Target, human TATA box-binding protein-like 1: MDADSDVALDILITNVVCVFRTRCHLNLRKIALEGANVIYKRDVGKVLMKLRKPRITATIWSSGKIICTGATSEEEAKFGARRLARSLQKLGFQVIFTDFKVVNVLAVCNMPFEIRLPEFTKNNRPHASYEPELHPAVCYRIKSLRATLQIFSTGSITVTGPNVKAVATAVEQIYPFVFESRKEIL

Starting nanobody: EVQLVESGGGVVQPGGSLRLSCAASGFTLSERVMYWYRQAAGIERELIAYIATDGSTYYVDSVKGRFTISRDNSENTMYLQMNSLRAEDTGLYYCARLNPRIGRRSSRSGDFLHWGQGTLVTVSS

The site had two adjoining parts. The binder's CDR3 paired backbone to backbone with a target strand at L9 and I11, while CDR1, CDR2 and nearby framework residues covered a helical surface around target E172, Q173, P176 and F177. Residues are numbered sequentially along each chain, not by an antibody scheme. All structures and binding outcomes here were computed, and none was measured.

## Step 1: F112Y

F112Y in CDR3 left predicted binding unchanged and was not kept. Either ring lay against target V7, A8, L9, P112 and Y175, so this largely nonpolar patch seemed to accept a hydroxyl without rewarding it.

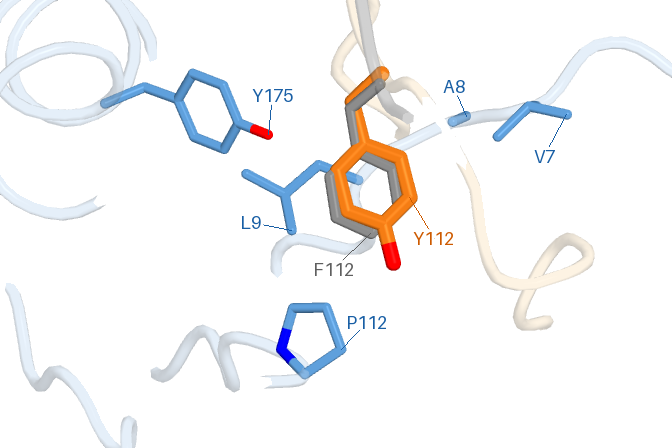
F112Y beside target V7, A8, L9, P112 and Y175, with the old side chain gray, the new one orange and target residues blue. Here and below, any dashes link polar atoms that lie close in one sampled model; the description keeps to bonds found in a majority of the models.

## Step 2: V33L

V33L in CDR1 gave a poorer predicted binder and was dropped. Leucine retained valine's backbone hydrogen bond to target E172 and its packing against E172 and Q173, so the contacts did not explain the loss.

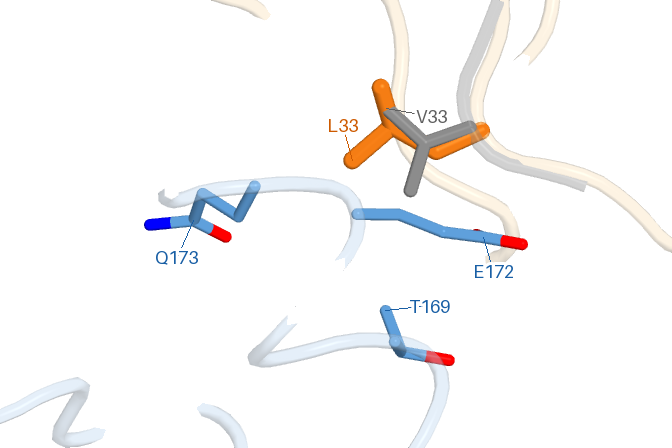
V33L with target T169, E172 and Q173.

## Step 3: D111I+H114M

The CDR3 pair D111I+H114M scored level with the starting design and was set aside. Where aspartate had grazed target V7, isoleucine met S5 and made a backbone hydrogen bond to Y175. Methionine gave up histidine's packing against target S5, and hydrogen bonds to target V7 and D10 disappeared elsewhere, perhaps offsetting the new contacts.

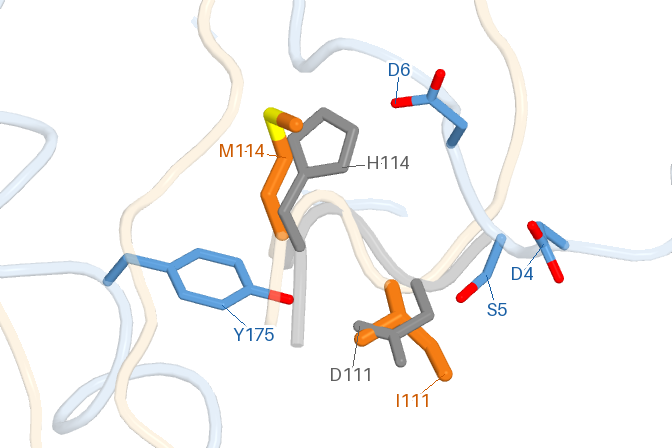
D111I+H114M with target D4, S5, D6 and Y175.

## Step 4: R101Y

With R101Y in CDR3, the modelled interaction got stronger, making this the best design so far. Tyrosine preserved the backbone pairing with target L9 and I11 but lost arginine's contact with A8 and salt bridge to D10. Binder R105 gained a backbone hydrogen bond to target D10. The salt bridge appeared dispensable, though the reason for the gain was unclear.

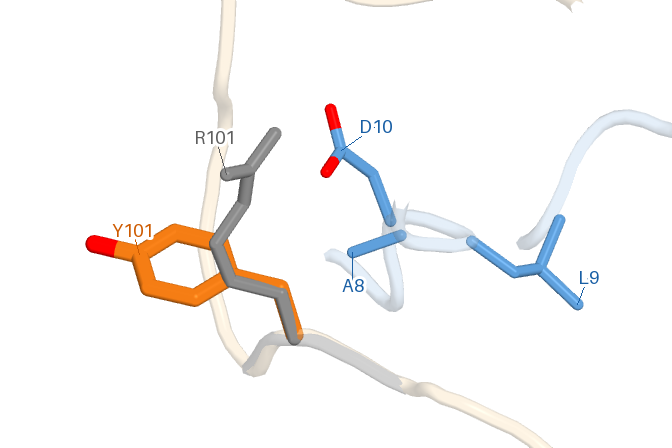
R101Y with target A8, L9 and D10.

## Step 5: D54Y+H114M

D54Y+H114M caused a large predicted loss and was discarded. Binder D54 in CDR2 and H114 in CDR3 had only brushed target S144 and S5, respectively, and the mutant could not be placed reliably. H114M had been tolerated in step 3, which cast suspicion on the bulky tyrosine, but neither mutation was tried alone.

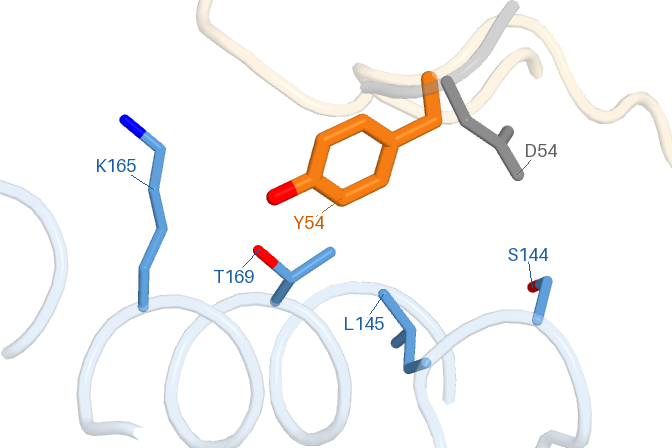
D54Y with target S144, L145, K165 and T169.

## Step 6: T53P+F112Y

T53P+F112Y improved predicted binding, and both mutations were carried forward. In CDR2, proline settled against target T169, which threonine had scarcely reached, while binder Y112 kept the same neighbours as phenylalanine. Since F112Y alone had been neutral, proline was the likelier contributor, perhaps because its ring both touched the helix and stiffened the loop.

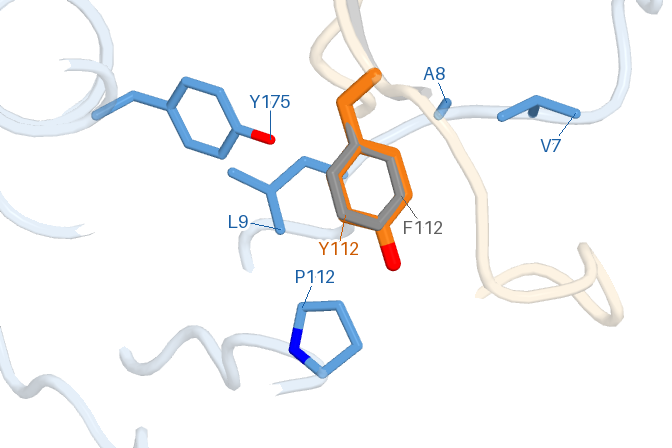
F112Y with target V7, A8, L9, P112 and Y175.

## Step 7: Y101R

The reversion Y101R made no appreciable difference to predicted binding, so tyrosine stayed. Arginine kept the strand pairing, touched target A8 and hydrogen-bonded to the backbone of D2 and S5, while binder R105 lost its bond to target D10. Tyrosine's earlier advantage thus seemed to depend on the surrounding sequence.

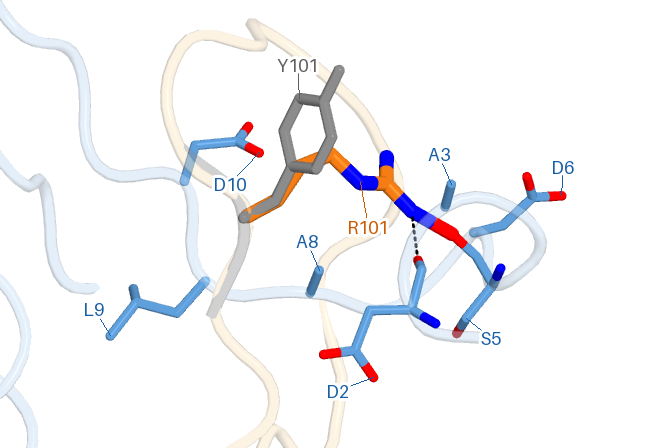
Y101R with target D2, S5, A8, L9 and D10.

## Step 8: P100L+S107Y

P100L+S107Y, both in CDR3, scored above the best design so far and replaced it. Proline had made only glancing contacts, whereas leucine rested against target I11 and E172, spanning strand and helix. Tyrosine lost serine's hydrogen bond and packing with target D6 and found no stable partner. Better filling at binder position 100 was a plausible cause, although the two mutations were not separated.

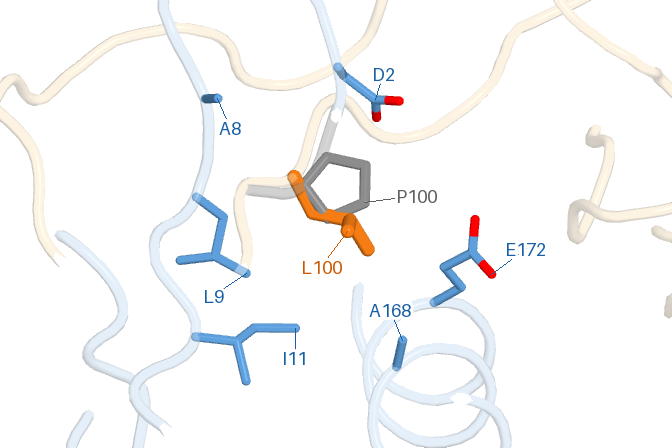
P100L with target A8, L9, I11, A168 and E172.

## Step 9: I102A+S109V

Predicted binding was reduced by I102A+S109V in CDR3, and neither mutation was kept. Isoleucine had reached a hydrophobic cluster of target I11, I13 and V164. Alanine held only I11 of these, adding a contact with target M1, while valine sat more firmly against target P112 than serine had. Uncovering the cluster may have outweighed those additions, but valine could also have contributed.

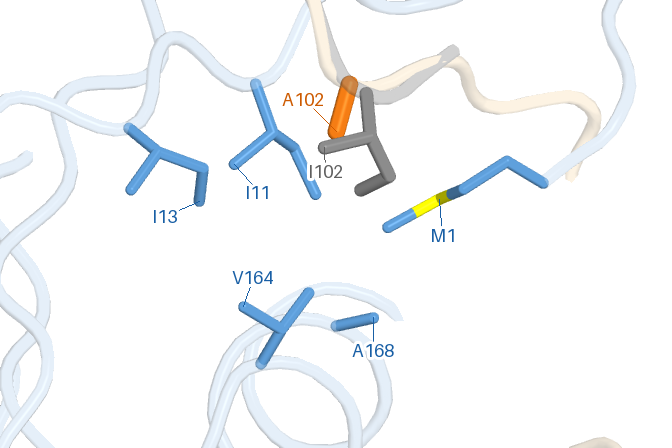
I102A with target M1, I11, I13, V164 and A168.

## Step 10: Y112F

Y112F left the modelled interaction about as strong as before, and tyrosine was retained. The ring again contacted target V7, A8, L9, P112 and Y175. The hydroxyl had now been neutral in two backgrounds, supporting T53P as the source of the gain in step 6.

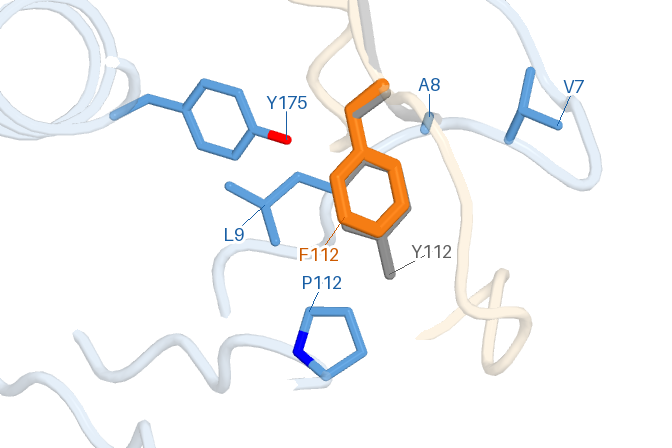
Y112F with target V7, A8, L9, P112 and Y175.

## Step 11: Y101L+R108M

Y101L+R108M in CDR3 brought neither a predicted gain nor a loss and was not adopted. Leucine added contacts with target M1, D2 and A8, and methionine with V7, but binder I102 slipped away from target I13 and V164. The backbone bonds from position 101 to target L9 and I11 survived with a third kind of side chain, as main-chain pairing often does.

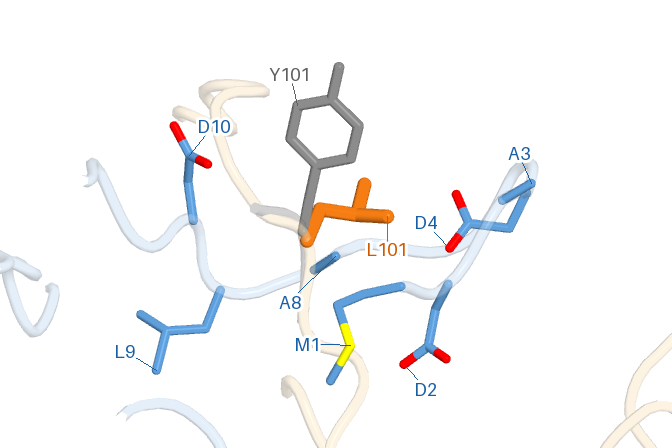
Y101L with target M1, D2, A8, L9 and D10.

## Step 12: L100R

L100R scored on a par with the best design so far, which kept its leucine. Arginine lay along target L9 and I11 and formed salt bridges with D2 and E172, while the bridge from binder E44 to target R182 was lost. Its aliphatic stem may have stood in for leucine, with the charge bringing no net benefit.

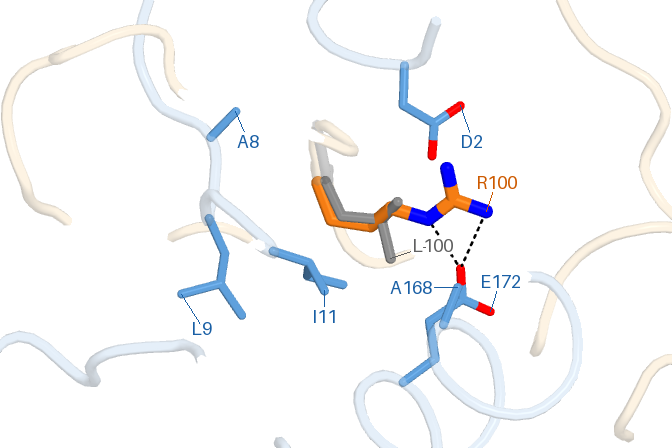
L100R with target D2, L9, I11 and E172.

## Step 13: Y35H

The modelled interaction got weaker with Y35H in CDR1, so tyrosine remained. Histidine still touched target P176 but lacked the hydrogen bond to the backbone of E172. The shorter side chain probably could not reach the carbonyl available to tyrosine's hydroxyl.

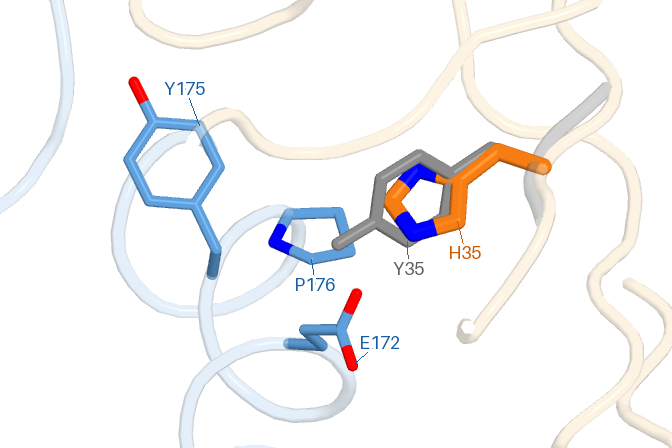
Y35H with target E172, Y175 and P176.

## Step 14: Y35R+G103M

Y35R+G103M produced a far poorer predicted binder and was rejected. Binder Y35 had engaged target E172 and P176, and G103 in CDR3 had paired with the backbone of target I11. The mutant had no trustworthy binding geometry. Losing the aromatic ring or crowding the strand with a new side chain could each have been responsible.

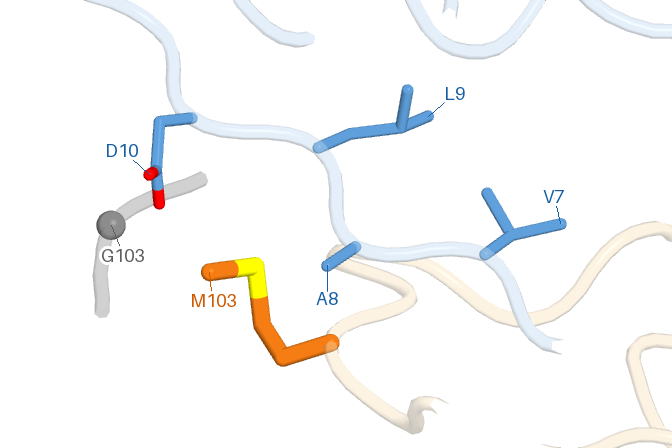
G103M, with the old binder laid onto the new pose, near target V7, A8, L9 and D10.

## Step 15: L98Y+G110L

L98Y+G110L in CDR3 scored far below the best design so far and went no further. Leucine had nestled among target V171, E172 and Y175, while glycine had just skimmed V7. The new complex was too uncertain for its contacts to be read. Both mutations added bulk, so crowding or a distorted loop was possible, with neither singled out.

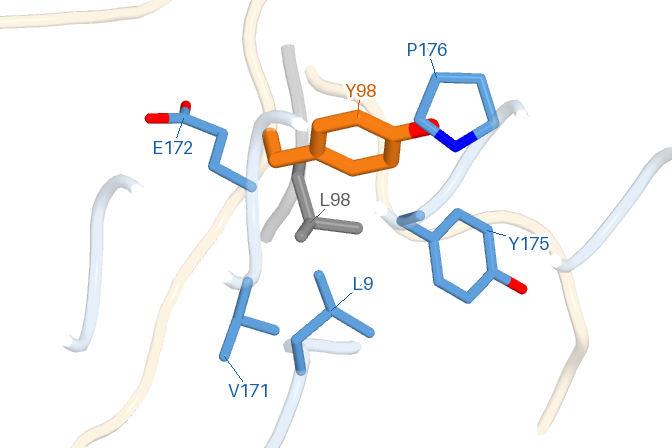
L98Y with target L9, V171, E172, Y175 and P176.

## Step 16: P53T+Y101R

The double reversion P53T+Y101R led to a predicted loss and was not kept. Threonine loosened the contact with target T169. Arginine regained its salt bridge to target D10, but binder Y50 lost a hydrogen bond to target Q173. As Y101R alone had been neutral in step 7, on an earlier design, removing proline was the more likely cause.

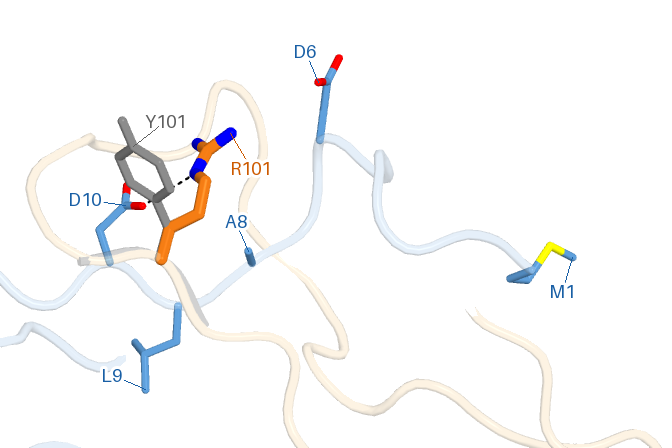
Y101R with target M1, D6, A8, L9 and D10.

## Step 17: L98M

Predicted binding held steady with L98M, and leucine stayed. Methionine preserved the contacts with target V171, E172 and Y175 and also reached L9. A flexible nonpolar chain of similar size apparently suited this space equally well.

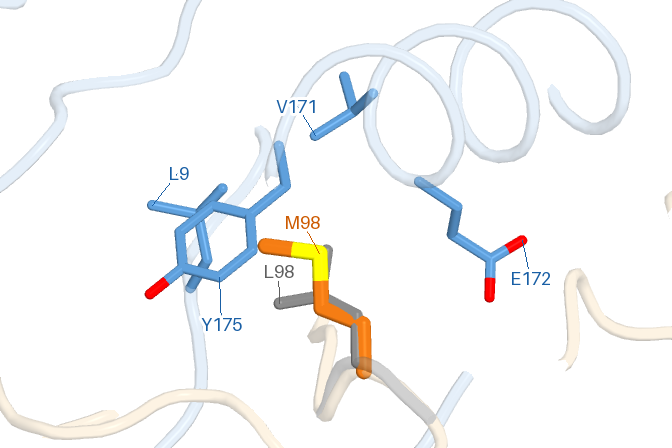
L98M with target L9, V171, E172 and Y175.

## Step 18: R32K+L100W

R32K+L100W gave a comparable predicted binder and was passed over. In CDR1, lysine maintained the salt bridge to target E172 and added one to D2. Tryptophan covered target L9, I11, A168 and E172 and hydrogen-bonded to E172, while binder I102 lost touch with target V164. There seemed to be room for a large ring, though the pair gained nothing overall.

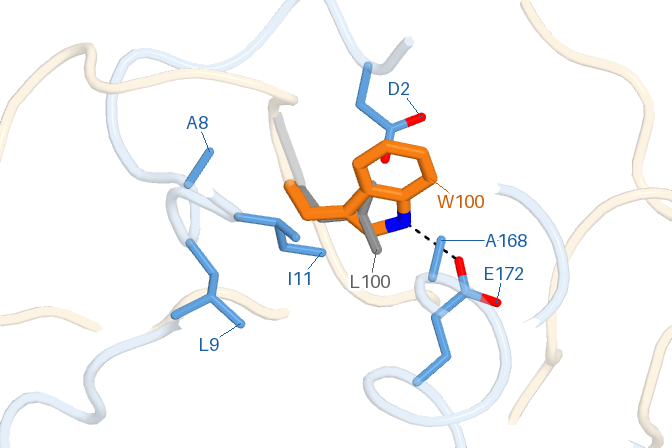
L100W with target D2, L9, I11, A168 and E172.

## Step 19: L100I

L100I had no clear effect on predicted binding and was not carried forward. Like leucine, isoleucine contacted target I11 and E172, and it added backbone hydrogen bonding with D2. As in earlier steps, new contacts with the target's N-terminus brought no net gain, possibly because that segment is flexible.

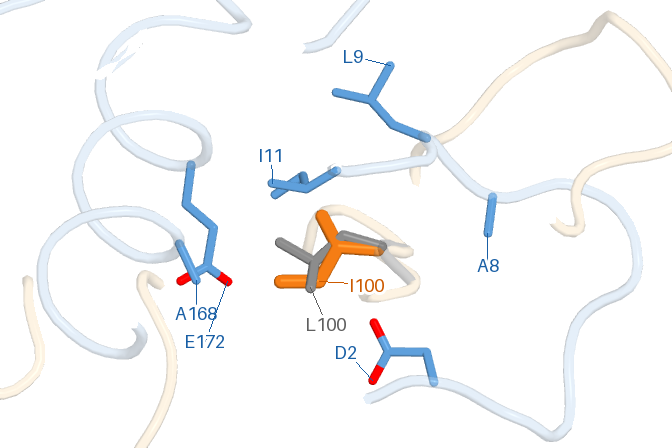
L100I with target D2, L9, I11 and E172.

## The resulting design

Best design overall: EVQLVESGGGVVQPGGSLRLSCAASGFTLSERVMYWYRQAAGIERELIAYIAPDGSTYYVDSVKGRFTISRDNSENTMYLQMNSLRAEDTGLYYCARLNLYIGRRSYRSGDYLHWGQGTLVTVSS

This design, reached in step 8, carried T53P+P100L+Y101 in place of R101, together with S107Y+F112Y, and was a far better predicted binder than the starting nanobody. Its interface was modelled with confidence.

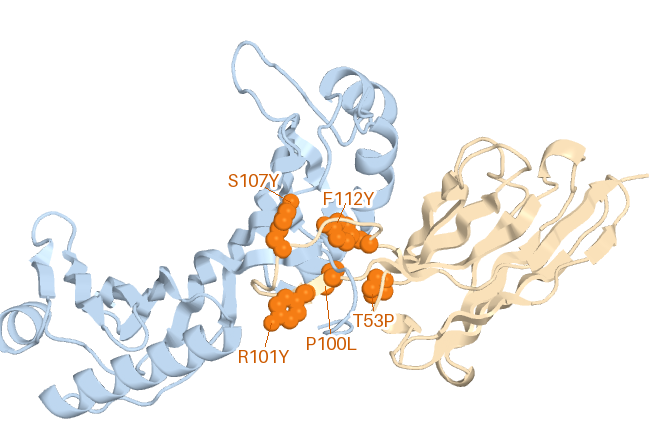
The whole final complex, with the target pale blue, the binder pale orange and side chains that differ from the start as orange spheres.

The predictions favored a binder that held both the strand and the helical surface. Binder positions 99, 101 and 103 supplied backbone pairing to target L9 and I11. Position 101 accepted tyrosine, leucine or, in one background, arginine. At binder position 100, leucine, isoleucine, arginine and tryptophan all reached target I11 and E172, suggesting that nonpolar reach mattered more than exact shape. Leucine or methionine suited binder position 98, phenylalanine or tyrosine suited 112, and a substantial hydrophobic side chain appeared useful at 102.

On the helical side, the favored binder had tyrosine at 35 to bond with the backbone of target E172, a positive residue at 32 beside that glutamate's charge, and proline at 53 against target T169. Binder L47, Y50 and Y58 covered target F177, and binder E44 paired with target R182, but these four were never varied.

The predictions argued against V33L and Y35H individually. D54Y, Y35R, G103M, L98Y, G110L, I102A and S109V warranted caution, though each was tried only in a pair. Extra salt bridges and contacts with the target's first few residues were poor guides to a predicted gain.